User: Which surface does this nanobody cover on its target, a heavy-metal-associated domain-containing protein from Comamonadaceae?
Target sequence: MKHPLTVTGMTCGHCEKSVTRTVLRWDPQAQVHIDRAHNRVDVDTDKDITPLLALIATEGYPTTQATA
Starting nanobody: QVQLVESGGGSVQAGGSLRLSCAASGSISSIRTMGWFRQAPGKEREGVAALLIGVDITYYANSVKGRFTVSLDNAKNTVYLQMNSLKPEDTALYYCAAAKRYIGIYIRPSAFDYWGQGTQVTVSA

Predicted structure:
Amino acid sequence: MKHPLTVTGMTCGHCEKSVTRTVLRWDPQAQVHIDRAHNRVDVDTDKDITPLLALIATEGYPTTQATA
Amino acid sequence: QVQLVESGGGSVQAGGSLRLSCAASGSISSIRTMGWFRQAPGKEREGVAALLIGVDITYYANSVKGRFTVSLDNAKNTVYLQMNSLKPEDTALYYCAAAKRYIGIYIRPSAFDYWGQGTQVTVSA
């Protein structure tokens, strides 16, 4: 199931690497699409997304679930 | 809009090596994952290896870990699969695939947007 997230603070190229690794460590079967210009990360996962929001925020990227 | 062309398949004796190539052309700037799949007769297509472009992440199926290596040549837009210590069970049609998303460790065919035609690898005992 695809979950659009609003993720702020991705100010550099290596931020994409950090967010992607955080998601894939949490759910190794997930798919991730990142649009830094629009503060958007789309996460496709079968898991409850709620713990992921906190994990990404802990890495320094404030995160909320967006509407599709 | 993305074309993938595999090459490098062939026949080899067990213990041998082959290097597969996948040349990508077209609208490739949006590609985030390049992957290799294989399908043996009578079996489902399975993920073999994947490389997540720009984020230094690679994945391998357990059956090939330590023997196969995926790599990317950005200048040639070509992904390689170096296959060492080949076994008869590696015999299959090998496919290159590409996706616009970063794909996790369970490399599912349905997650990939673009596919090559396949190249045959045959490993004799």
């Amino acid at each position: 199931m695809k979950h659009p997230l609003t993720v702020t603070g991705m100010t550099c190229g290596h931020c994409e690497k950090s967010v992607t690794r955080t998601v894939l460590r949490w759910d190794p079967q997930a798919q991730v699409h990142i649009d830094r210009a629009h503060n958007r990360v789309d996460v496709d996962t079968d898991k409850d997304i709620t713990p992921l929001l906190a994990l990404i925020a802990t890495e320094g990227y404030p995160t909320t679930q967006a509407t599709a | 809009q993305v074309q993938l062309v595999e090459s490098g398949g062939g026949s080899v004796q067990a213990g041998g090596s082959l290097r597969l190539s996948c040349a990508a052309s077209g609208s490739i700037s949006s590609i985030r994952t390049m992957g290799w799949f294989r399908q043996a007769p009578g079996k489902e297509r399975e993920g073999v290896a994947a490389l997540l472009i720009g984020v230094d992440i690679t994945y391998y199926a357990n059956s090939v870990k330590g023997r196969f290596t995926v790599s990317l040549d950005n200048a040639k837009n070509t992904v390689y699969l170096q296959m060492n210590s080949l076994k008869p069970e590696d015999t299959a049609l090998y496919y290159c695939a590409a996706a616009k998303r970063y794909i996790g460790i369970y490399i599912r065919p349905s997650a990939f947007d673009y596919w090559g035609q396949g190249t045959q690898v045959t490993v004799s005992a």

Reply: It covers a helix bearing the target's Glu16, Lys17 and Thr20, and the loop and strand from Pro28 to His33. The binder's CDR3 runs along that loop and strand, making backbone hydrogen bonds, while CDR2 lies by the helix. Numbering is sequential along each chain, without an antibody scheme. None of these binders has been made or tested, so structures and binding effects alike are predictions.

User: The starting design is the baseline until something beats it. Its Ala99, in CDR3, has no steady target contact. Any predicted binding penalty from Ala99→Ser?

Reply: None, and no bonus either. Serine makes no steady contact, so its hydroxyl probably has no partner on the target. Ala99 stays.

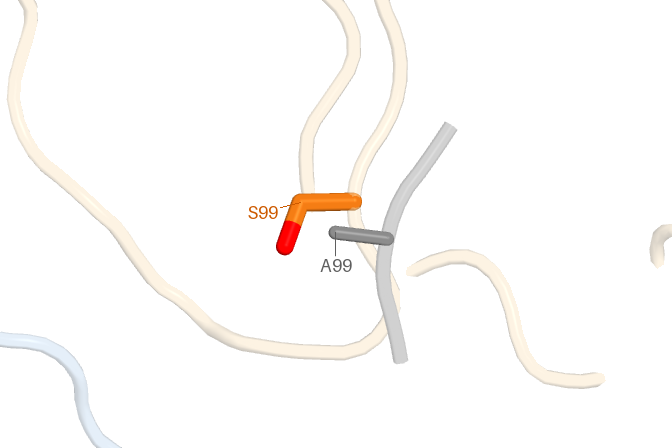
The Ala99→Ser site, with no target residue near enough to draw; close-ups show old side chains in gray, new ones in orange and target residues in blue. The close-ups each come from a single predicted structure, whose polar contacts are dashed; only those that persist from model to model count as bonds in the text.

User: The next trial combines Val55→Trp, Asp56→Trp, Lys100→Ser and Tyr102→Phe. Val55 rests on the target's Lys17, Asp56 grazes Lys17 and Arg21, and Lys100 brushes His33. Tyr102 hydrogen-bonds to Glu16, lies against Thr20 and Val32, and pairs backbones with Val32. What is the expected effect?

Reply: They are expected to diminish binding, so none is kept. No reliable bound arrangement emerges. Adjacent tryptophans might crowd the target's helix, but no single substitution can be blamed.

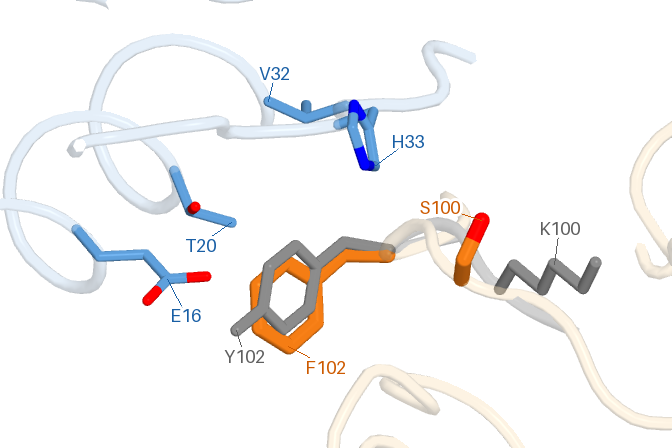
Tyr102→Phe and Lys100→Ser, with the target's Glu16, Thr20, Val32 and His33.

User: Gly104 in CDR3 makes a backbone hydrogen bond with the target's Ala30. Explain whether Gly104→Met gains or loses affinity against the baseline.

Reply: It is predicted to lose a great deal, and the binder cannot be placed with confidence. Where backbones approach this closely, there may be no room for a side chain, or the loop may need glycine's flexibility.

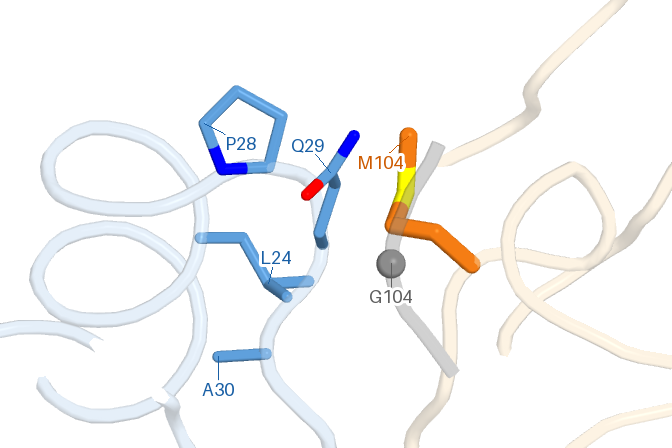
Gly104→Met, with the target's Leu24, Pro28, Gln29 and Ala30.

User: Leu52 in CDR2 only skims the target's Leu24. Assess whether Leu52→Tyr is likely to gain or lose affinity.

Reply: Likely to lose it, with a large predicted drop and an uncertain complex. So faint an original contact explains little, though the ring might disturb the packing of the binder's own loops.

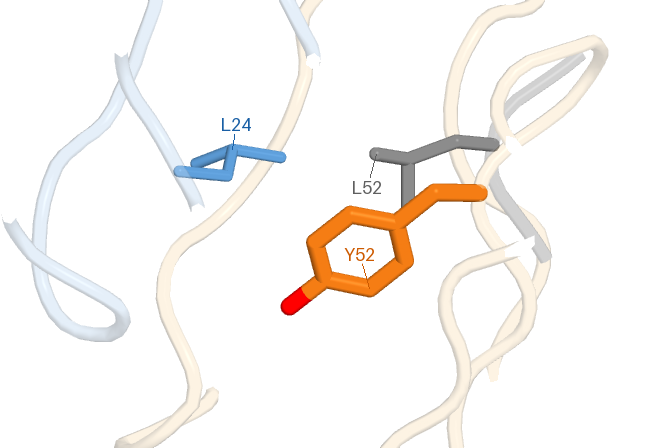
Leu52→Tyr, with the target's Leu24.

User: Now Asp56→Ser, Tyr59→Leu, Ile105→Thr and Tyr106→Phe. Asp56 grazes the target's Lys17 and Arg21, Tyr59 brushes Leu24, Ile105 bonds backbone to backbone with Pro28, and Tyr106 leans on Gln29. Is predicted binding enhanced?

Reply: No, diminished, and the baseline stands. There is no trustworthy placement to read contacts from, and the cost cannot be divided among the substitutions.

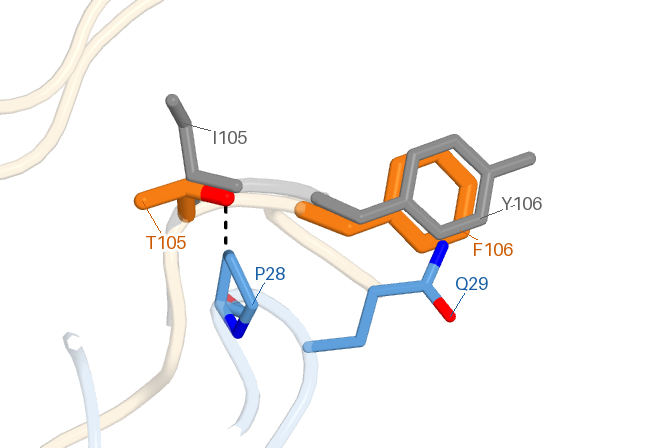
Ile105→Thr and Tyr106→Phe, with the target's Pro28 and Gln29.

User: Can you tell me whether Asp56→Glu alone, at that same light contact with the target's Lys17 and Arg21, damages the interface?

Reply: No, predicted binding holds about level. The longer acid forms a salt bridge with Lys17, but an exposed charge pair may barely repay the cost of displacing water. Asp56 stays.

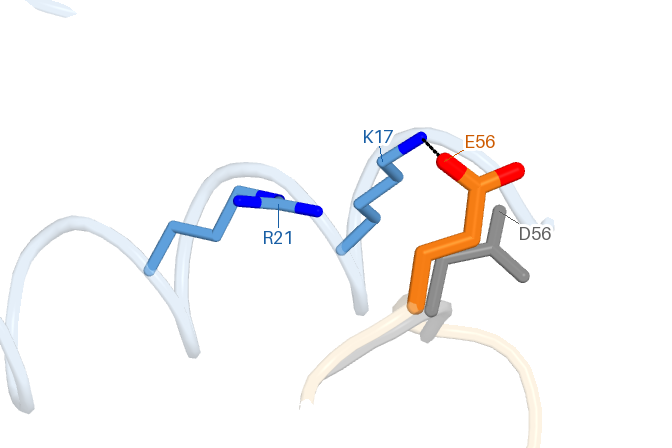
Asp56→Glu, with the target's Lys17 and Arg21.

User: Tyr102 in CDR3 links the target's helix, at Glu16 and Thr20, to its strand at Val32. Any predicted penalty from Tyr102→Val?

Reply: Yes, a penalty, and the binder's position becomes doubtful. Valine is probably too short to fill the space the ring occupies between helix and strand.

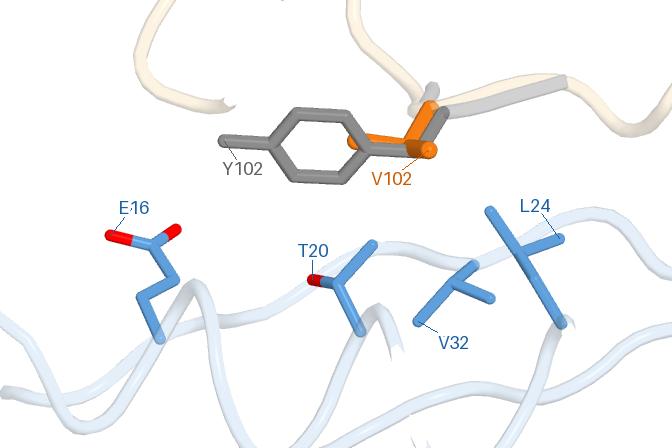
Tyr102→Val, with the target's Glu16, Thr20, Leu24 and Val32.

User: Val55 in CDR2 sits against the target's Lys17. Briefly, what is the expected effect of Val55→Tyr?

Reply: It is expected to diminish binding sharply, with no convincing complex. A large ring may not fit against the helix, which would also be consistent with the earlier trial containing tryptophan here.

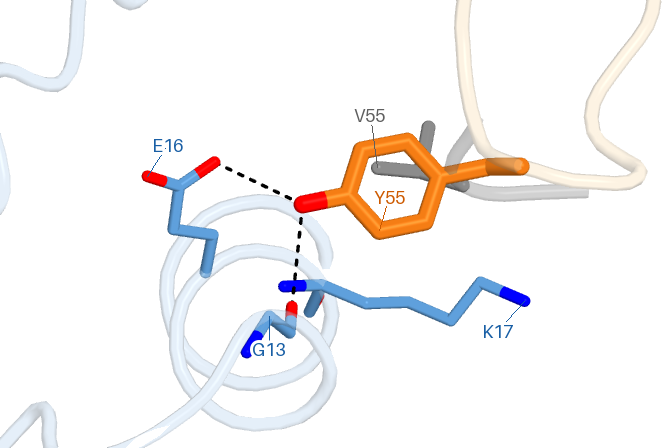
Val55→Tyr, with the target's Gly13, Glu16 and Lys17.

User: Its neighbor Gly54 has no steady target contact. Does Gly54→Ile gain or lose affinity compared with the baseline?

Reply: It gains predicted affinity and becomes the baseline. Isoleucine just reaches the target's Glu16 and Lys17. Those contacts are too light to explain much; replacing glycine may also steady CDR2.

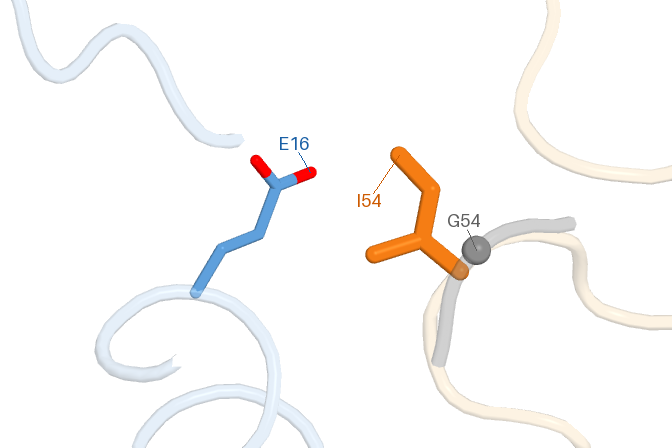
Gly54→Ile, with the target's Glu16.

User: In this baseline, Tyr102 hydrogen-bonds to the target's Glu16 and nestles against Glu16, Thr20 and Val32. Is Tyr102→Phe alone likely to gain or lose affinity?

Reply: Likely to lose it, by the prediction. Phenylalanine keeps the packing and the backbone pairing with Val32, and the binder's Ile105 gains contact with the target's Gln29. The hydrogen bond to Glu16 disappears, which suggests the hydroxyl helps in this setting. Tyr102 stays.

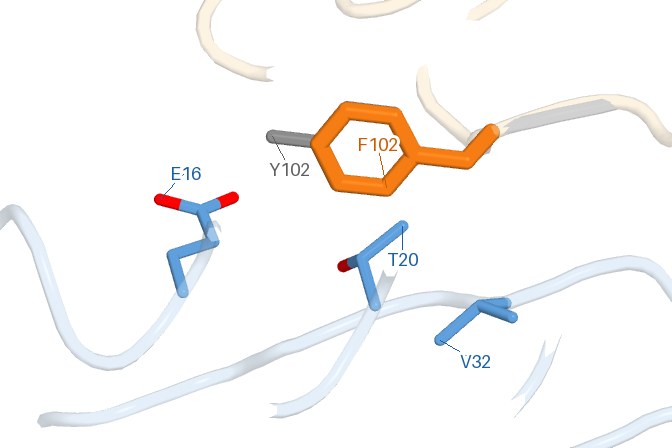
Tyr102→Phe, with the target's Glu16, Thr20 and Val32.

User: Back at Gly104, whose backbone bonds to the target's Ala30: is predicted binding enhanced by Gly104→Asp?

Reply: No, greatly diminished, and no dependable binding mode appears. A short charged side chain fares as poorly as a long nonpolar one, pointing to limited space or backbone geometry as the cause.

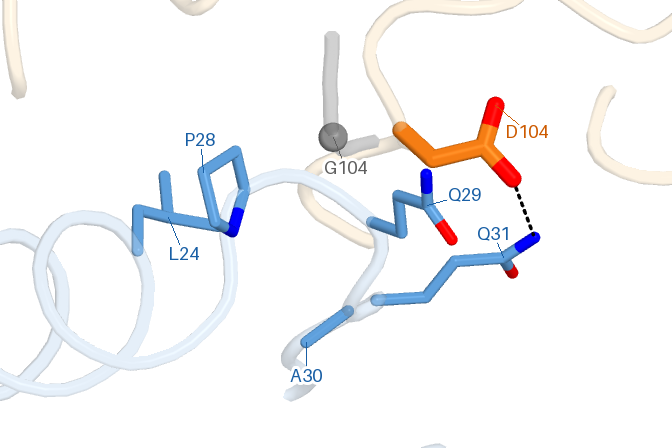
Gly104→Asp, with the target's Leu24, Pro28, Gln29, Ala30 and Gln31.

User: Tyr106 in CDR3 leans on the target's Gln29. Does Tyr106→Arg damage the interface?

Reply: No, it is predicted to benefit binding greatly, and it joins the baseline. Arginine still lies against Gln29 and adds a hydrogen bond to it, although the binder's Ile103 loses its packing on the target's Gln31. A long, flexible hydrogen-bond donor seems to suit this polar patch, which has the target's acidic Asp46 nearby.

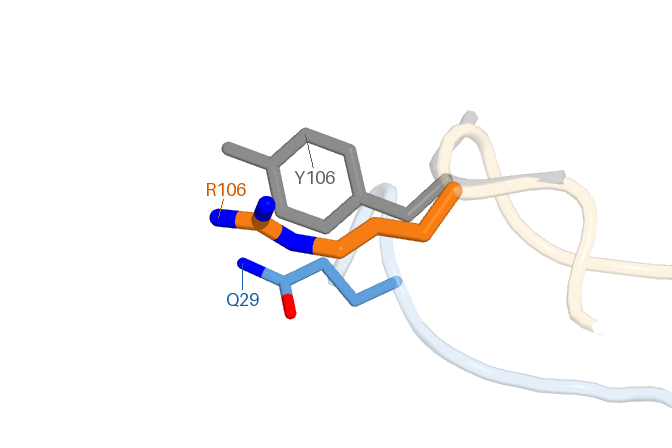
Tyr106→Arg, with the target's Gln29.

User: Tyr102 still contacts the target's Glu16, Thr20 and Val32. Any predicted penalty from Tyr102→Arg?

Reply: Yes, a large one, and the complex is no longer well defined. Arginine could in principle pair with Glu16, but a flexible charged chain is probably a poor replacement for a ring against Thr20 and Val32.

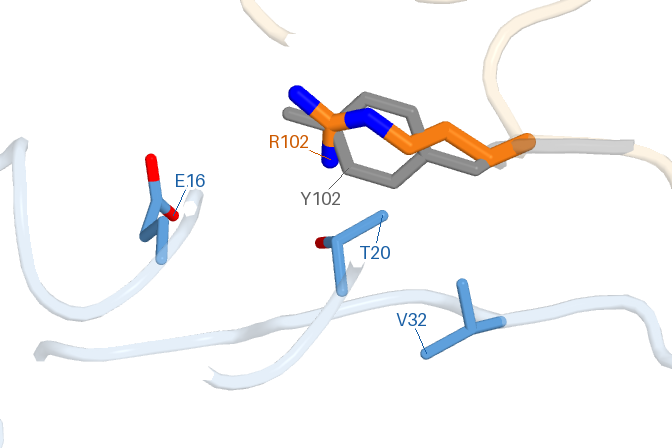
Tyr102→Arg, with the target's Glu16, Thr20 and Val32.

User: Next come Ile53→Arg, Tyr59→Asn, Ile105→Thr and Ala111→Ser. Ile53 has no steady target contact, and Tyr59 skims the target's Leu24 and Pro28. Ile105 rests on Pro28 and bonds to its backbone, while Ala111 grazes Gln31. What is the expected effect?

Reply: They are expected to enhance binding, and all four enter the baseline. Thr105 keeps the contacts with the target's Pro28 and adds a side-chain hydrogen bond to its backbone. Ser111 hydrogen-bonds to the target's Gln31, while Arg53 and Asn59 make no steady contact.

Elsewhere, the binder's Val55 meets the target's Arg21, Ile103 regains Gln31, and Arg106 forms a salt bridge with Asp46. The new polar bonds plausibly help, but no substitution can take the credit alone. Ile105→Thr also appeared in an earlier set that lowered predicted binding, so its own effect is unresolved.

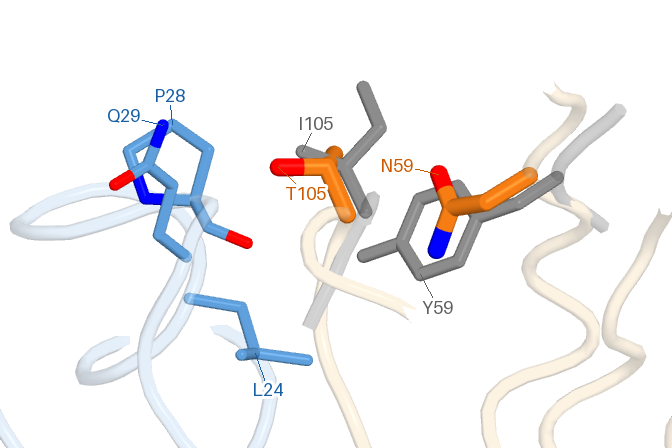
Ile105→Thr and Tyr59→Asn, with the target's Leu24, Pro28 and Gln29.

User: Thr105 now packs against the target's Pro28 and bonds to it through backbone and side chain. Does Thr105→Ser gain or lose affinity?

Reply: Neither; predicted affinity is about conserved. Serine keeps the hydrogen bonds and loses the packing, so threonine's methyl group appears to add little. Thr105 stays.

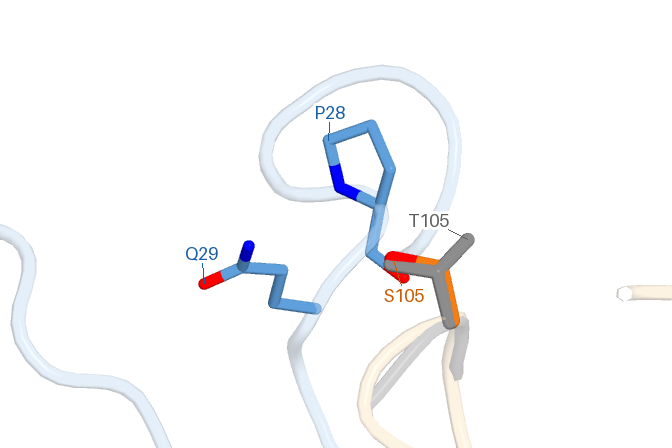
Thr105→Ser, with the target's Pro28 and Gln29.

User: Assess Tyr102→Ser, Gly104→Ala, Thr105→Pro and Arg106→Met together. On the target, Tyr102 engages Glu16, Thr20 and Val32, Gly104 bonds to Ala30, Thr105 to Pro28, and Arg106 to Gln29 and Asp46.

Reply: This variant is likely to lose much of its predicted affinity, and it has no credible docked position. It removes the ring, the glycine, a backbone NH and the positive charge at once. Any of these could matter, and their shares are unknown.

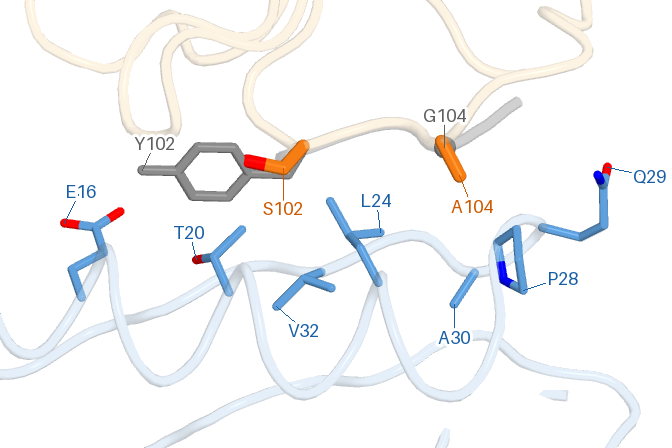
Tyr102→Ser and Gly104→Ala, with the target's Glu16, Thr20, Leu24, Pro28, Gln29, Ala30 and Val32.

User: On the current baseline, Tyr102 keeps its bond to the target's Glu16 and its contacts with Thr20 and Val32. Is predicted binding enhanced by Tyr102→Phe here?

Reply: No, essentially unaltered. The ring contacts and backbone pairing persist, the hydrogen bond to Glu16 goes, and the binder's Arg32 in CDR1 gains packing against Glu16. The same substitution carried a predicted cost earlier, so the hydroxyl's value seems to depend on context; the added contacts may make it dispensable. Tyr102 stays.

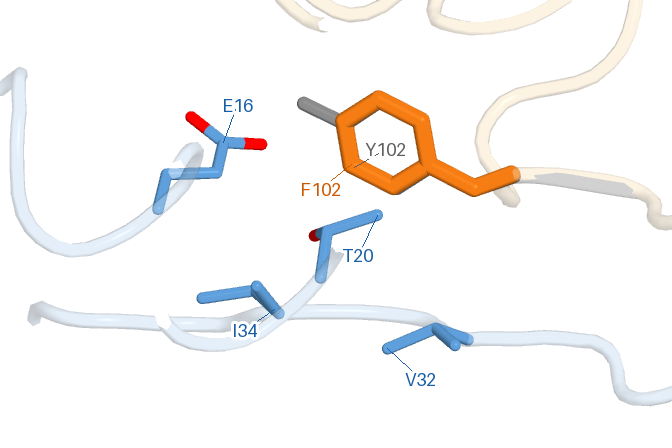
Tyr102→Phe, with the target's Glu16, Thr20, Val32 and Ile34.

User: Lys100 in CDR3 only brushes the target's His33. Does Lys100→Ile damage the interface?

Reply: No, binding is predicted to hold about steady. Isoleucine settles against His33, while the binder's Arg101 trades packing on the target's Gln31 for Val32. The changes may simply offset each other, and Lys100 stays.

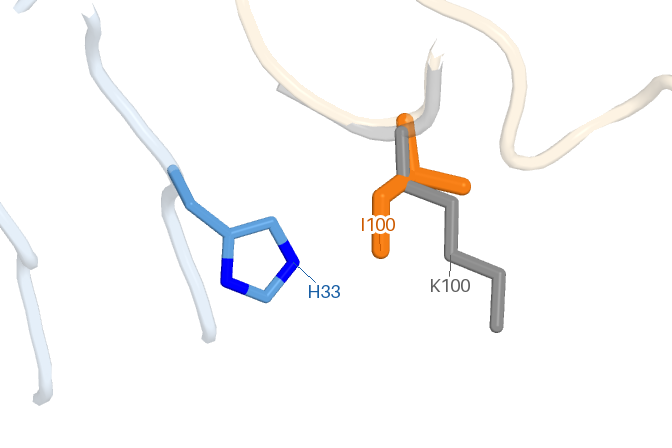
Lys100→Ile, with the target's His33.

User: Which design is best overall, and what does this target want?

Reply: The best carries Ile53→Arg, Gly54→Ile, Tyr59→Asn, Ile105→Thr, Tyr106→Arg and Ala111→Ser. It is predicted to bind far better than the start, with a confidently modelled interface.
Final sequence: QVQLVESGGGSVQAGGSLRLSCAASGSISSIRTMGWFRQAPGKEREGVAALLRIVDITNYANSVKGRFTVSLDNAKNTVYLQMNSLKPEDTALYYCAAAKRYIGTRIRPSSFDYWGQGTQVTVSA

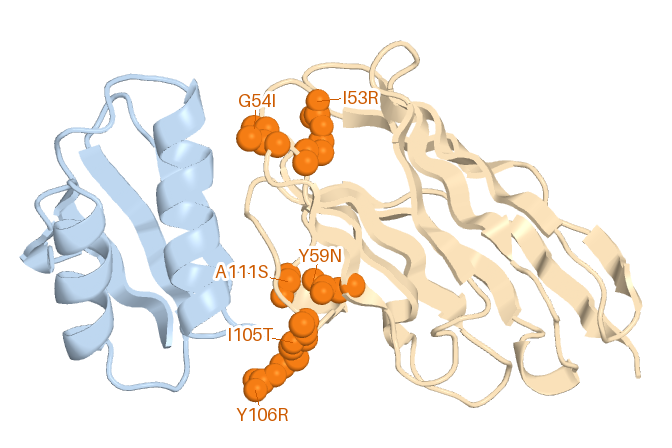
The whole final complex, with the target in pale blue, the binder in pale orange and side chains that differ from the start as orange spheres.

The predictions favor a CDR3 whose backbone pairs with the target's Val32, Ala30 and Pro28 through binder positions 102, 104 and 105. Position 102 wants an aromatic ring, with tyrosine the safer choice because it also bonds to the target's Glu16. Position 104 wants glycine, and 105 accepts threonine or serine. Arginine at 106, facing the target's Gln29 and Asp46, gives the largest predicted gain from a single substitution.

Around this core, the binder's Arg101 and Ser111 hydrogen-bond to the target's Gln31, and the binder's Arg32 forms a salt bridge with the target's Glu16. Beside the target's helix, the predictions favor isoleucine at binder position 54 and a compact valine at 55. They argue against tyrosine at 52 or 55, a non-aromatic residue at 102 and replacing Gly104, while extra contacts at the edge, from 56 or 100, bring no clear predicted benefit.